The binder covered a surface of the target, an IPExxxVDY family protein from Flavobacteriaceae, made mainly of exposed strand edges, the hydrophobic side chains between them and the neighbouring loops.

Target sequence: MIQFDMCESLIILDQSKNGILTFCNRSKLFQLIFNNLCFELYEWELDAFKEYIHQLDASYWEKQLKHWSQQRKIPISVGKKHFIVLVNKEELIEIKQLLRYEKLQPELIGYHDIDYTFIEN

Starting binder, a 77-residue minibinder: GMRVRLLGQDGSEATISDDDPSAIAELPDGFVVVPLDSLPPNVPLPDPFILYPDDDGKPVVIMSKESFDALLRQLRQ

Predicted structure:
Amino acid sequence: MIQFDMCESLIILDQSKNGILTFCNRSKLFQLIFNNLCFELYEWELDAFKEYIHQLDASYWEKQLKHWSQQRKIPISVGKKHFIVLVNKEELIEIKQLLRYEKLQPELIGYHDIDYTFIEN
Amino acid sequence: GMRVRLLGQDGSEATISDDDPSAIAELPDGFVVVPLDSLPPNVPLPDPFILYPDDDGKPVVIMSKESFDALLRQLRQ
Repeated sequence: MIQFDMCESLIILDQSKNGILTFCNRSKLFQLIFNNLCFELYEWELDAFKEYIHQLDASYWEKQLKHWSQQRKIPISVGKKHFIVLVNKEELIEIKQLLRYEKLQPELIGYHDIDYTFIEN
Repeated sequence: GMRVRLLGQDGSEATISDDDPSAIAELPDGFVVVPLDSLPPNVPLPDPFILYPDDDGKPVVIMSKESFDALLRQLRQ
């Protein structure tokens, strides 16, 4: 049984080829779903995760593991201990894009739309 | 803290907890644990890997059974 918490007021914040970022206003939880993974985070955890992902040095890890036969060479630490999610550079870039929220703003307003955008919608 | 769930294609899931290594030992059906060095090189996988050390400190991988079966099919070519 898939045990996603169903939320009546689920808001889609961003979407990509392999992932989606949502927010439930009732529980105050963000969900970052990427392929087979679902990260559940309160806002302060999401802020910390954004900073961690921003600081993650993909080139360093690709160099350190260049002789490693697996194509996914970039480790994302999960929790405090020994659990690591391995991704590749394209996947990391996609996760970074989901976490930036920039794709969520085009449906609300464009900064090129002059003073009248807030009146019409 | 942050909670992470692995989502299997058959509807199974596993929760990764940062405080309890025994939670991995209770994986539901639909997931397998294999040694990292047993995985074939350069085979594209549909899912990211979850790594953790076994009792001897060697890295093992949690993956869905569907992903593992796909690996086995590729090895038979």

The binder's first strand paired with the target from Asn36 to Glu40, and its fourth with the target's Ile84 and Leu86. A long binder loop ran past the target's Trp68 to Arg72. All structures and binding changes here were computed by a structure prediction model, not measured. Each candidate carried substitutions in the binder and was compared with the current lead, initially the starting design.

## Candidate 1: positions 11 and 48

Changing glycine 11 to isoleucine and proline 48 to alanine was predicted to be severely damaging. The model could no longer place the binder confidently. Gly11 had only grazed the target, whereas Pro48 had rested on the target's Asn35, Leu37 and Val87. Losing its rigid ring may have loosened the approach to the fourth strand, though either substitution could have been responsible.

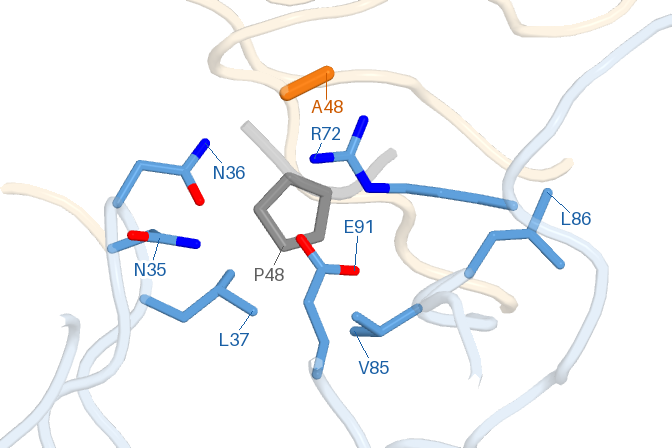
Proline 48 to alanine, overlaid on the earlier pose near the target's Asn35, Leu37 and Val87, with the old side chain gray, the new one orange and target residues blue. Only one of the repeated predictions is pictured each time, with dashes for its possible hydrogen bonds; the text counts only contacts that most of the models share.

## Candidate 2: positions 22, 48 and 52

Serine 22 to alanine, proline 48 to aspartate and tyrosine 52 to leucine were together predicted to be very damaging. No reliable pose emerged. Ser22 had made no steady contact, but Tyr52 had packed against the target's Phe83. Aspartate also brought charge to the largely hydrophobic site of Pro48, a plausible liability.

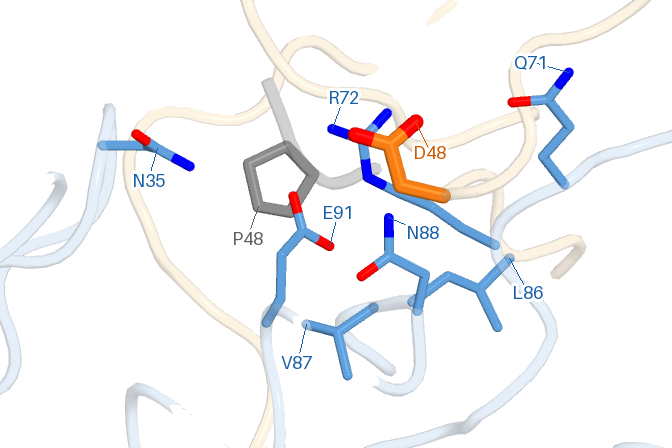
Proline 48 to aspartate, overlaid on the earlier pose near the target's Asn35, Val87 and Glu91.

## Candidate 3: positions 6 and 11

Leucine 6 to isoleucine with glycine 11 to alanine was predicted to be strongly damaging. The binder's placement became uncertain, which the old contacts did not explain: Leu6 had merely brushed the target's Asn36 and Leu37, and Gly11 was equally peripheral. Perhaps the binder's own fold needed glycine's flexibility.

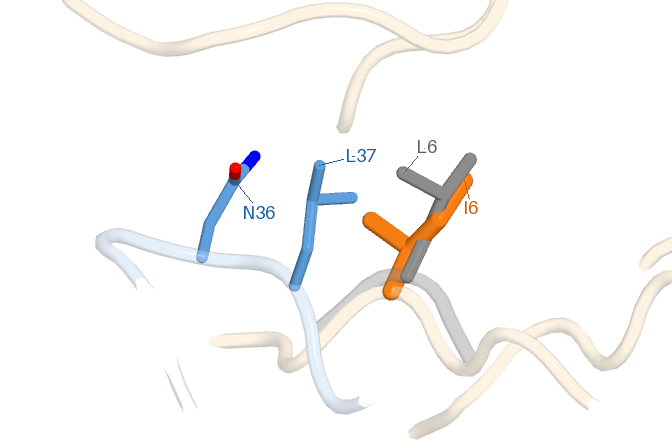
Leucine 6 to isoleucine, beside the target's Asn36 and Leu37.

## Candidate 4: positions 18, 44 and 45

Changing aspartate 18 to glutamate, proline 44 to aspartate and leucine 45 to isoleucine was predicted to be highly advantageous. This became the current lead. Where proline had scarcely reached the target's Gln71, Asp44 packed against it and hydrogen-bonded to its backbone. Ile45 kept a backbone hydrogen bond to the target's Arg72 and added packing and a backbone bond at Gln70. Glu18 retained the target's Gly79 but left Lys80. Neighbouring bonds rearranged too, so a better-seated loop seemed the likeliest explanation, with no single substitution isolated.

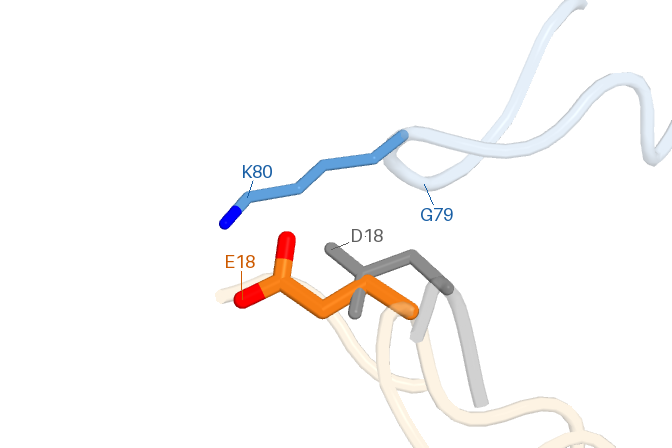
Aspartate 18 to glutamate, near the target's Gly79 and Lys80.

## Candidate 5: positions 3, 7 and 45

The combination of arginine 3 to glutamate, leucine 7 to asparagine and isoleucine 45 to serine was predicted to be severely damaging. Strand pairing survived, but Glu3 replaced a salt bridge to the target's Glu40 with a like charge. Asn7 lost leucine's packing on the target's Asn36, Leu37 and Cys38, and Ser45 let go of the target's Gln70. Each could have contributed.

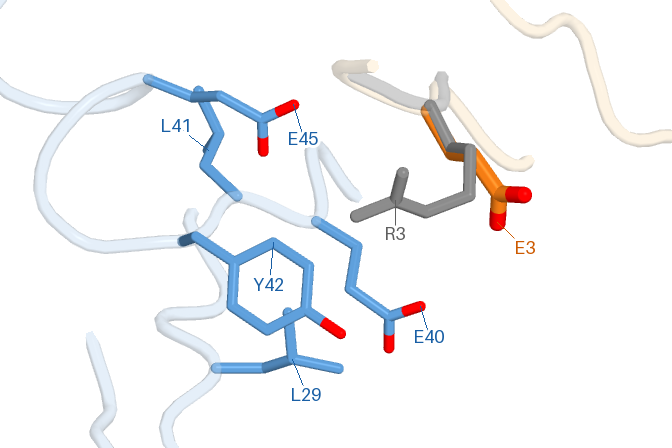
Arginine 3 to glutamate, near the target's Glu40, Tyr42 and Glu45.

## Candidate 6: positions 4 and 47

Valine 4 to phenylalanine and aspartate 47 to glycine were jointly predicted to be advantageous, and both were carried forward. Valine had touched the target's Phe39 and Val78; the ring also reached Leu37 and Val85, covering more of this hydrophobic patch. Gly47 made a backbone hydrogen bond to the target's Arg72, which aspartate had hardly touched, although the binder's Pro46 lost its own bond there.

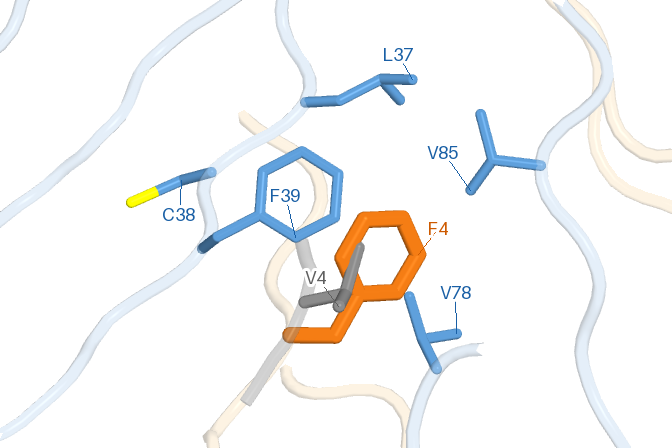
Valine 4 to phenylalanine, among the target's Leu37, Phe39, Val78 and Val85.

## Candidate 7: positions 4 and 45

Taking phenylalanine 4 to tryptophan and isoleucine 45 to leucine was predicted to be very damaging. Trp4 kept the target's Phe39 and Val78 but traded Leu37 and Val85 for Phe83, suggesting that the larger ring fitted poorly. Leu45 still packed on the target's Gln70 but lost its backbone hydrogen bond to it.

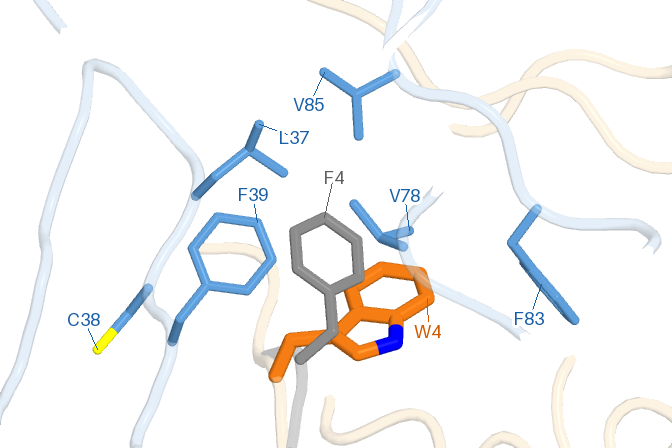
Phenylalanine 4 to tryptophan, near the target's Phe39, Val78 and Phe83.

## Candidate 8: positions 18, 43 and 51

Glutamate 18 to tyrosine, valine 43 to isoleucine and leucine 51 to phenylalanine were predicted to be strongly damaging as a set. The model found no convincing arrangement of the complex. In the current lead, Glu18 had touched the target's Gly79, Val43 had hydrogen-bonded through its backbone to Gln70, and Leu51 had paired with Ile84 while packing on Leu86. Every replacement was larger, so crowding was possible.

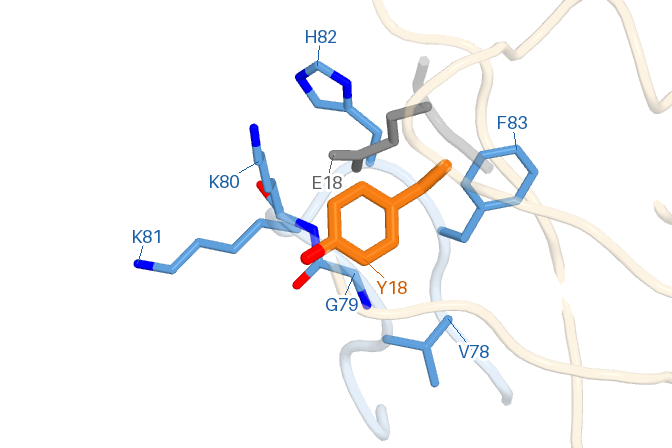
Glutamate 18 to tyrosine, overlaid on the earlier pose near the target's Gly79 and Lys80.

## Candidate 9: positions 1 and 4

Glycine 1 to serine with phenylalanine 4 to leucine was predicted to be advantageous, giving a new current lead. Ser1 kept the backbone hydrogen bond to the target's Glu45. Leu4 held the target's Phe39 and Val78 but gave up Leu37 and Val85, while the binder's Arg5 regained packing on the target's Glu40. The contacts did not readily explain the gain; the smaller side chain may have let the strand settle better.

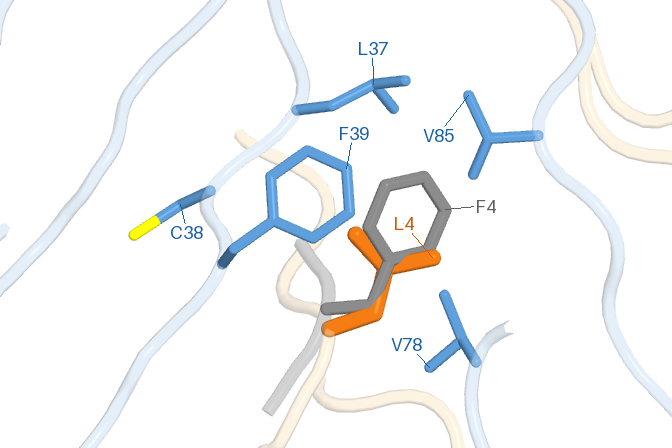
Phenylalanine 4 to leucine, among the target's Leu37, Phe39, Val78 and Val85.

## Candidate 10: positions 4, 7 and 50

Changing leucine 4 to phenylalanine, leucine 7 to isoleucine and isoleucine 50 to valine was predicted to be damaging. Phe4 recovered the target's Leu37 and Val85, and Val50 still touched Phe83. However, Ile7 lost packing on the target's Ile33 and Asn36, and the binder's Arg3 lost a salt bridge to the target's Glu45. Losses along the strand apparently outweighed the ring's wider reach.

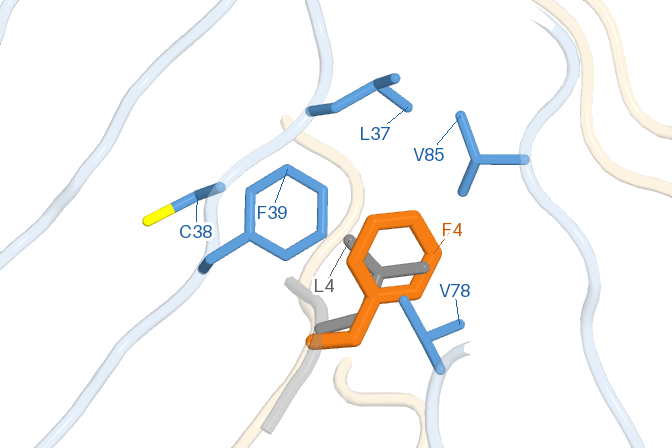
Leucine 4 to phenylalanine, near the target's Leu37, Phe39, Val78 and Val85.

## Candidate 11: positions 4, 7 and 16

Leucine 4 to phenylalanine and leucine 7 to isoleucine, now joined by isoleucine 16 to proline, were predicted to be damaging. Phe4 again reached further, Ile7 kept leucine's contacts, and Pro16 still packed on the target's Phe83. The binder's Pro48 left the target's Phe34, but otherwise the contacts offered little explanation.

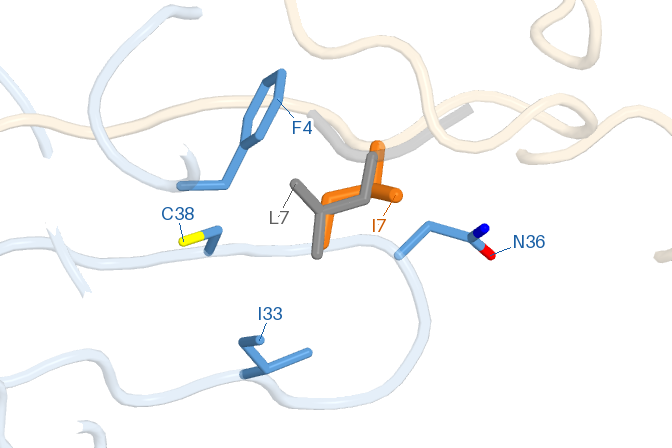
Leucine 7 to isoleucine, beside the target's Ile33, Asn36 and Cys38.

## Candidate 12: positions 9, 11 and 49

Together, glutamine 9 to isoleucine, glycine 11 to glutamine and phenylalanine 49 to proline were predicted to be severely damaging. No pose could be trusted. Gln9 and Gly11 had lacked steady contacts, but Phe49 had packed on the target's Trp68, Gln70 and Leu86 and paired with the Leu86 backbone. Proline, without an amide hydrogen, was ill suited to that pairing, though replacing Gly11 may also have mattered.

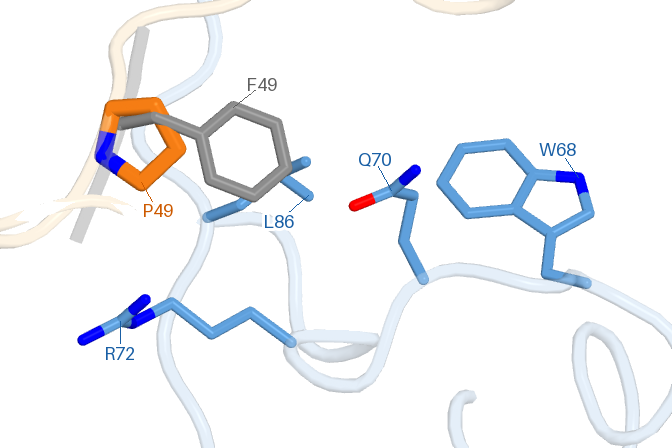
Phenylalanine 49 to proline, near the target's Trp68, Gln70 and Leu86.

## Candidate 13: positions 1 and 48

Serine 1 to lysine with proline 48 to alanine was predicted to be very damaging. The binder's position was left unresolved. Ser1 had bonded to the target's Glu45 through its backbone, which lysine could in principle also do. Pro48 had by now been resting on the target's Phe34 and Glu91, and its loss was the likelier cause, given candidates 1 and 2.

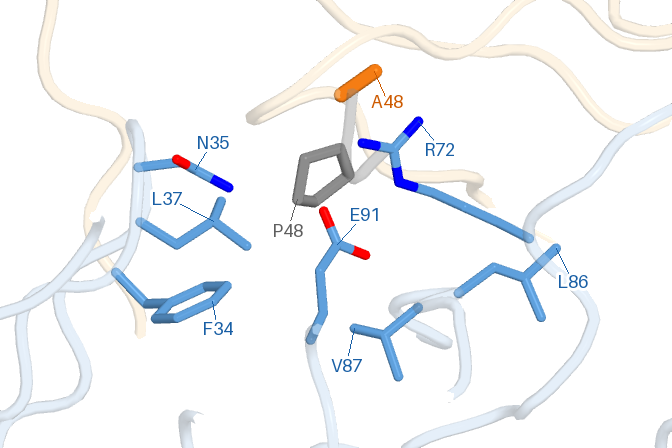
Proline 48 to alanine, near the target's Phe34 and Glu91.

## Candidate 14: positions 21 and 53

Proline 21 to serine and proline 53 to isoleucine were predicted to be tolerated, leaving the current lead in place. Both prolines had packed on the target's His82, and Pro21 also on Phe83. Their replacements only skimmed His82, so that packing appeared dispensable.

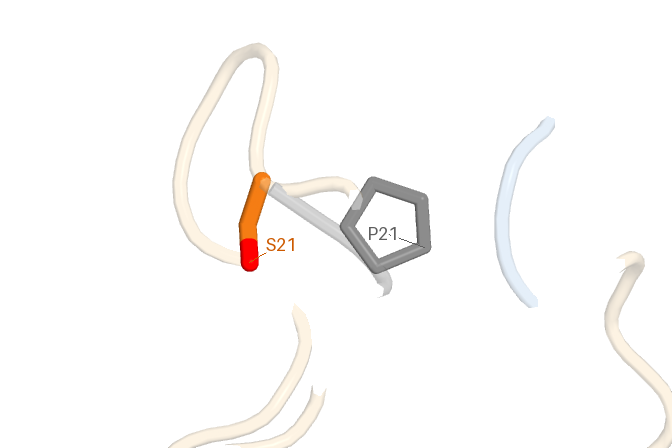
Proline 21 to serine, with the old binder overlaid on the new pose and no target residue near enough to draw.

## Candidate 15: positions 13 and 47

Changing glutamate 13 to serine and glycine 47 to aspartate was predicted to be tolerated, and neither was kept. Position 13 stayed clear of the target. Asp47 lost the backbone hydrogen bond to the target's Arg72, but the binder's Pro46 took it over. This hinted that candidate 6 had owed more to position 4 than to glycine.

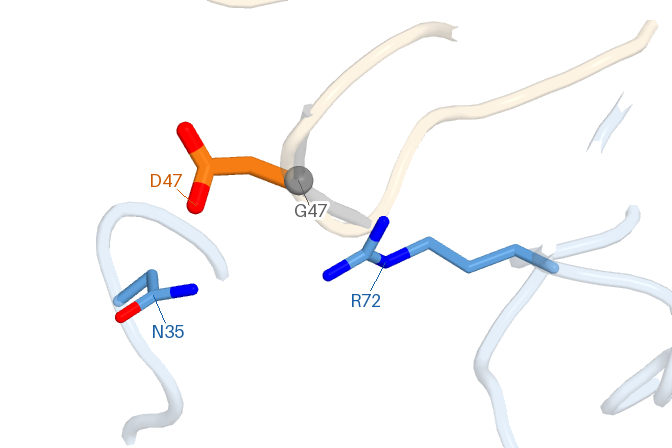
Glycine 47 to aspartate, near the target's Asn35 and Arg72.

## Candidate 16: positions 21, 45 and 52

Proline 21 to alanine, isoleucine 45 to leucine and tyrosine 52 to leucine were predicted to be strongly damaging in combination. Ala21 withdrew from the target's His82 and Phe83, while Leu52 kept touching Phe83. Leu45 lost both packing and hydrogen bonding to the target's Gln70. Since Pro21 had seemed replaceable, suspicion fell on position 45, as in candidate 7, or on the lost tyrosine ring.

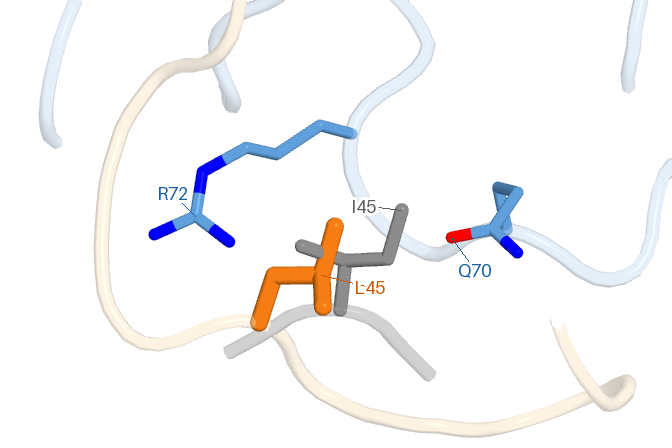
Isoleucine 45 to leucine, beside the target's Gln70 and Arg72.

## Candidate 17: positions 3 and 49

Arginine 3 to asparagine with phenylalanine 49 to leucine was predicted to be damaging. Both kept their strand pairing. Asn3, however, lost the salt bridges to the target's Glu40 and Glu45 and the packing on Tyr42, while Leu49 held the target's Leu86 without reaching Trp68 or Gln70. Backbone pairing apparently could not make up for those side chains.

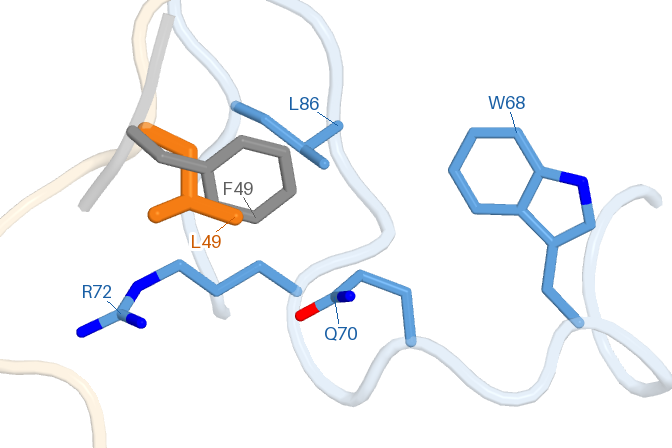
Phenylalanine 49 to leucine, near the target's Trp68, Gln70 and Leu86.

## The final design

Candidate 9 was the best overall, with a confidently modelled interface and predicted binding far better than at the start. It carried Ser1, Leu4, Glu18, Asp44, Ile45 and Gly47.

Final binder sequence: SMRLRLLGQDGSEATISEDDPSAIAELPDGFVVVPLDSLPPNVDIPGPFILYPDDDGKPVVIMSKESFDALLRQLRQ

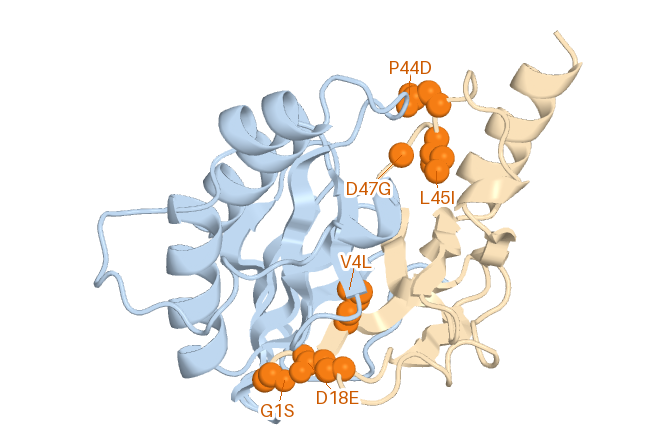
The whole final complex, with the target pale blue, the binder pale orange and side chains that differ from the start as orange spheres.

The predictions favored a binder that paired with both target strand edges and gripped the Ser69 to Arg72 loop, although no substitution was tested alone. On the binder's first strand, they favored arginine at position 3 for the target's Glu40 and Glu45, a medium-sized hydrophobic residue such as leucine at 4 for Phe39 and Val78, and leucine at 7 for Ile33, Asn36 and Cys38. In the binder's loop, they favored Asp44 and the branched Ile45 against the target's Gln71 and Gln70. Beyond these, they favored a rigid Pro48, an aromatic Phe49 spanning the target's Trp68 and Leu86, and retaining Leu51 and Tyr52.

Binder positions 13, 21, 47 and 53 appeared more forgiving. The predictions argued against negative charge at binder position 3, tryptophan at 4, a polar residue at 7, leucine or serine at 45 and proline at 49. Every candidate that replaced the binder's Gly11 or Pro48 lost its reliable pose, so the predictions favored leaving both alone.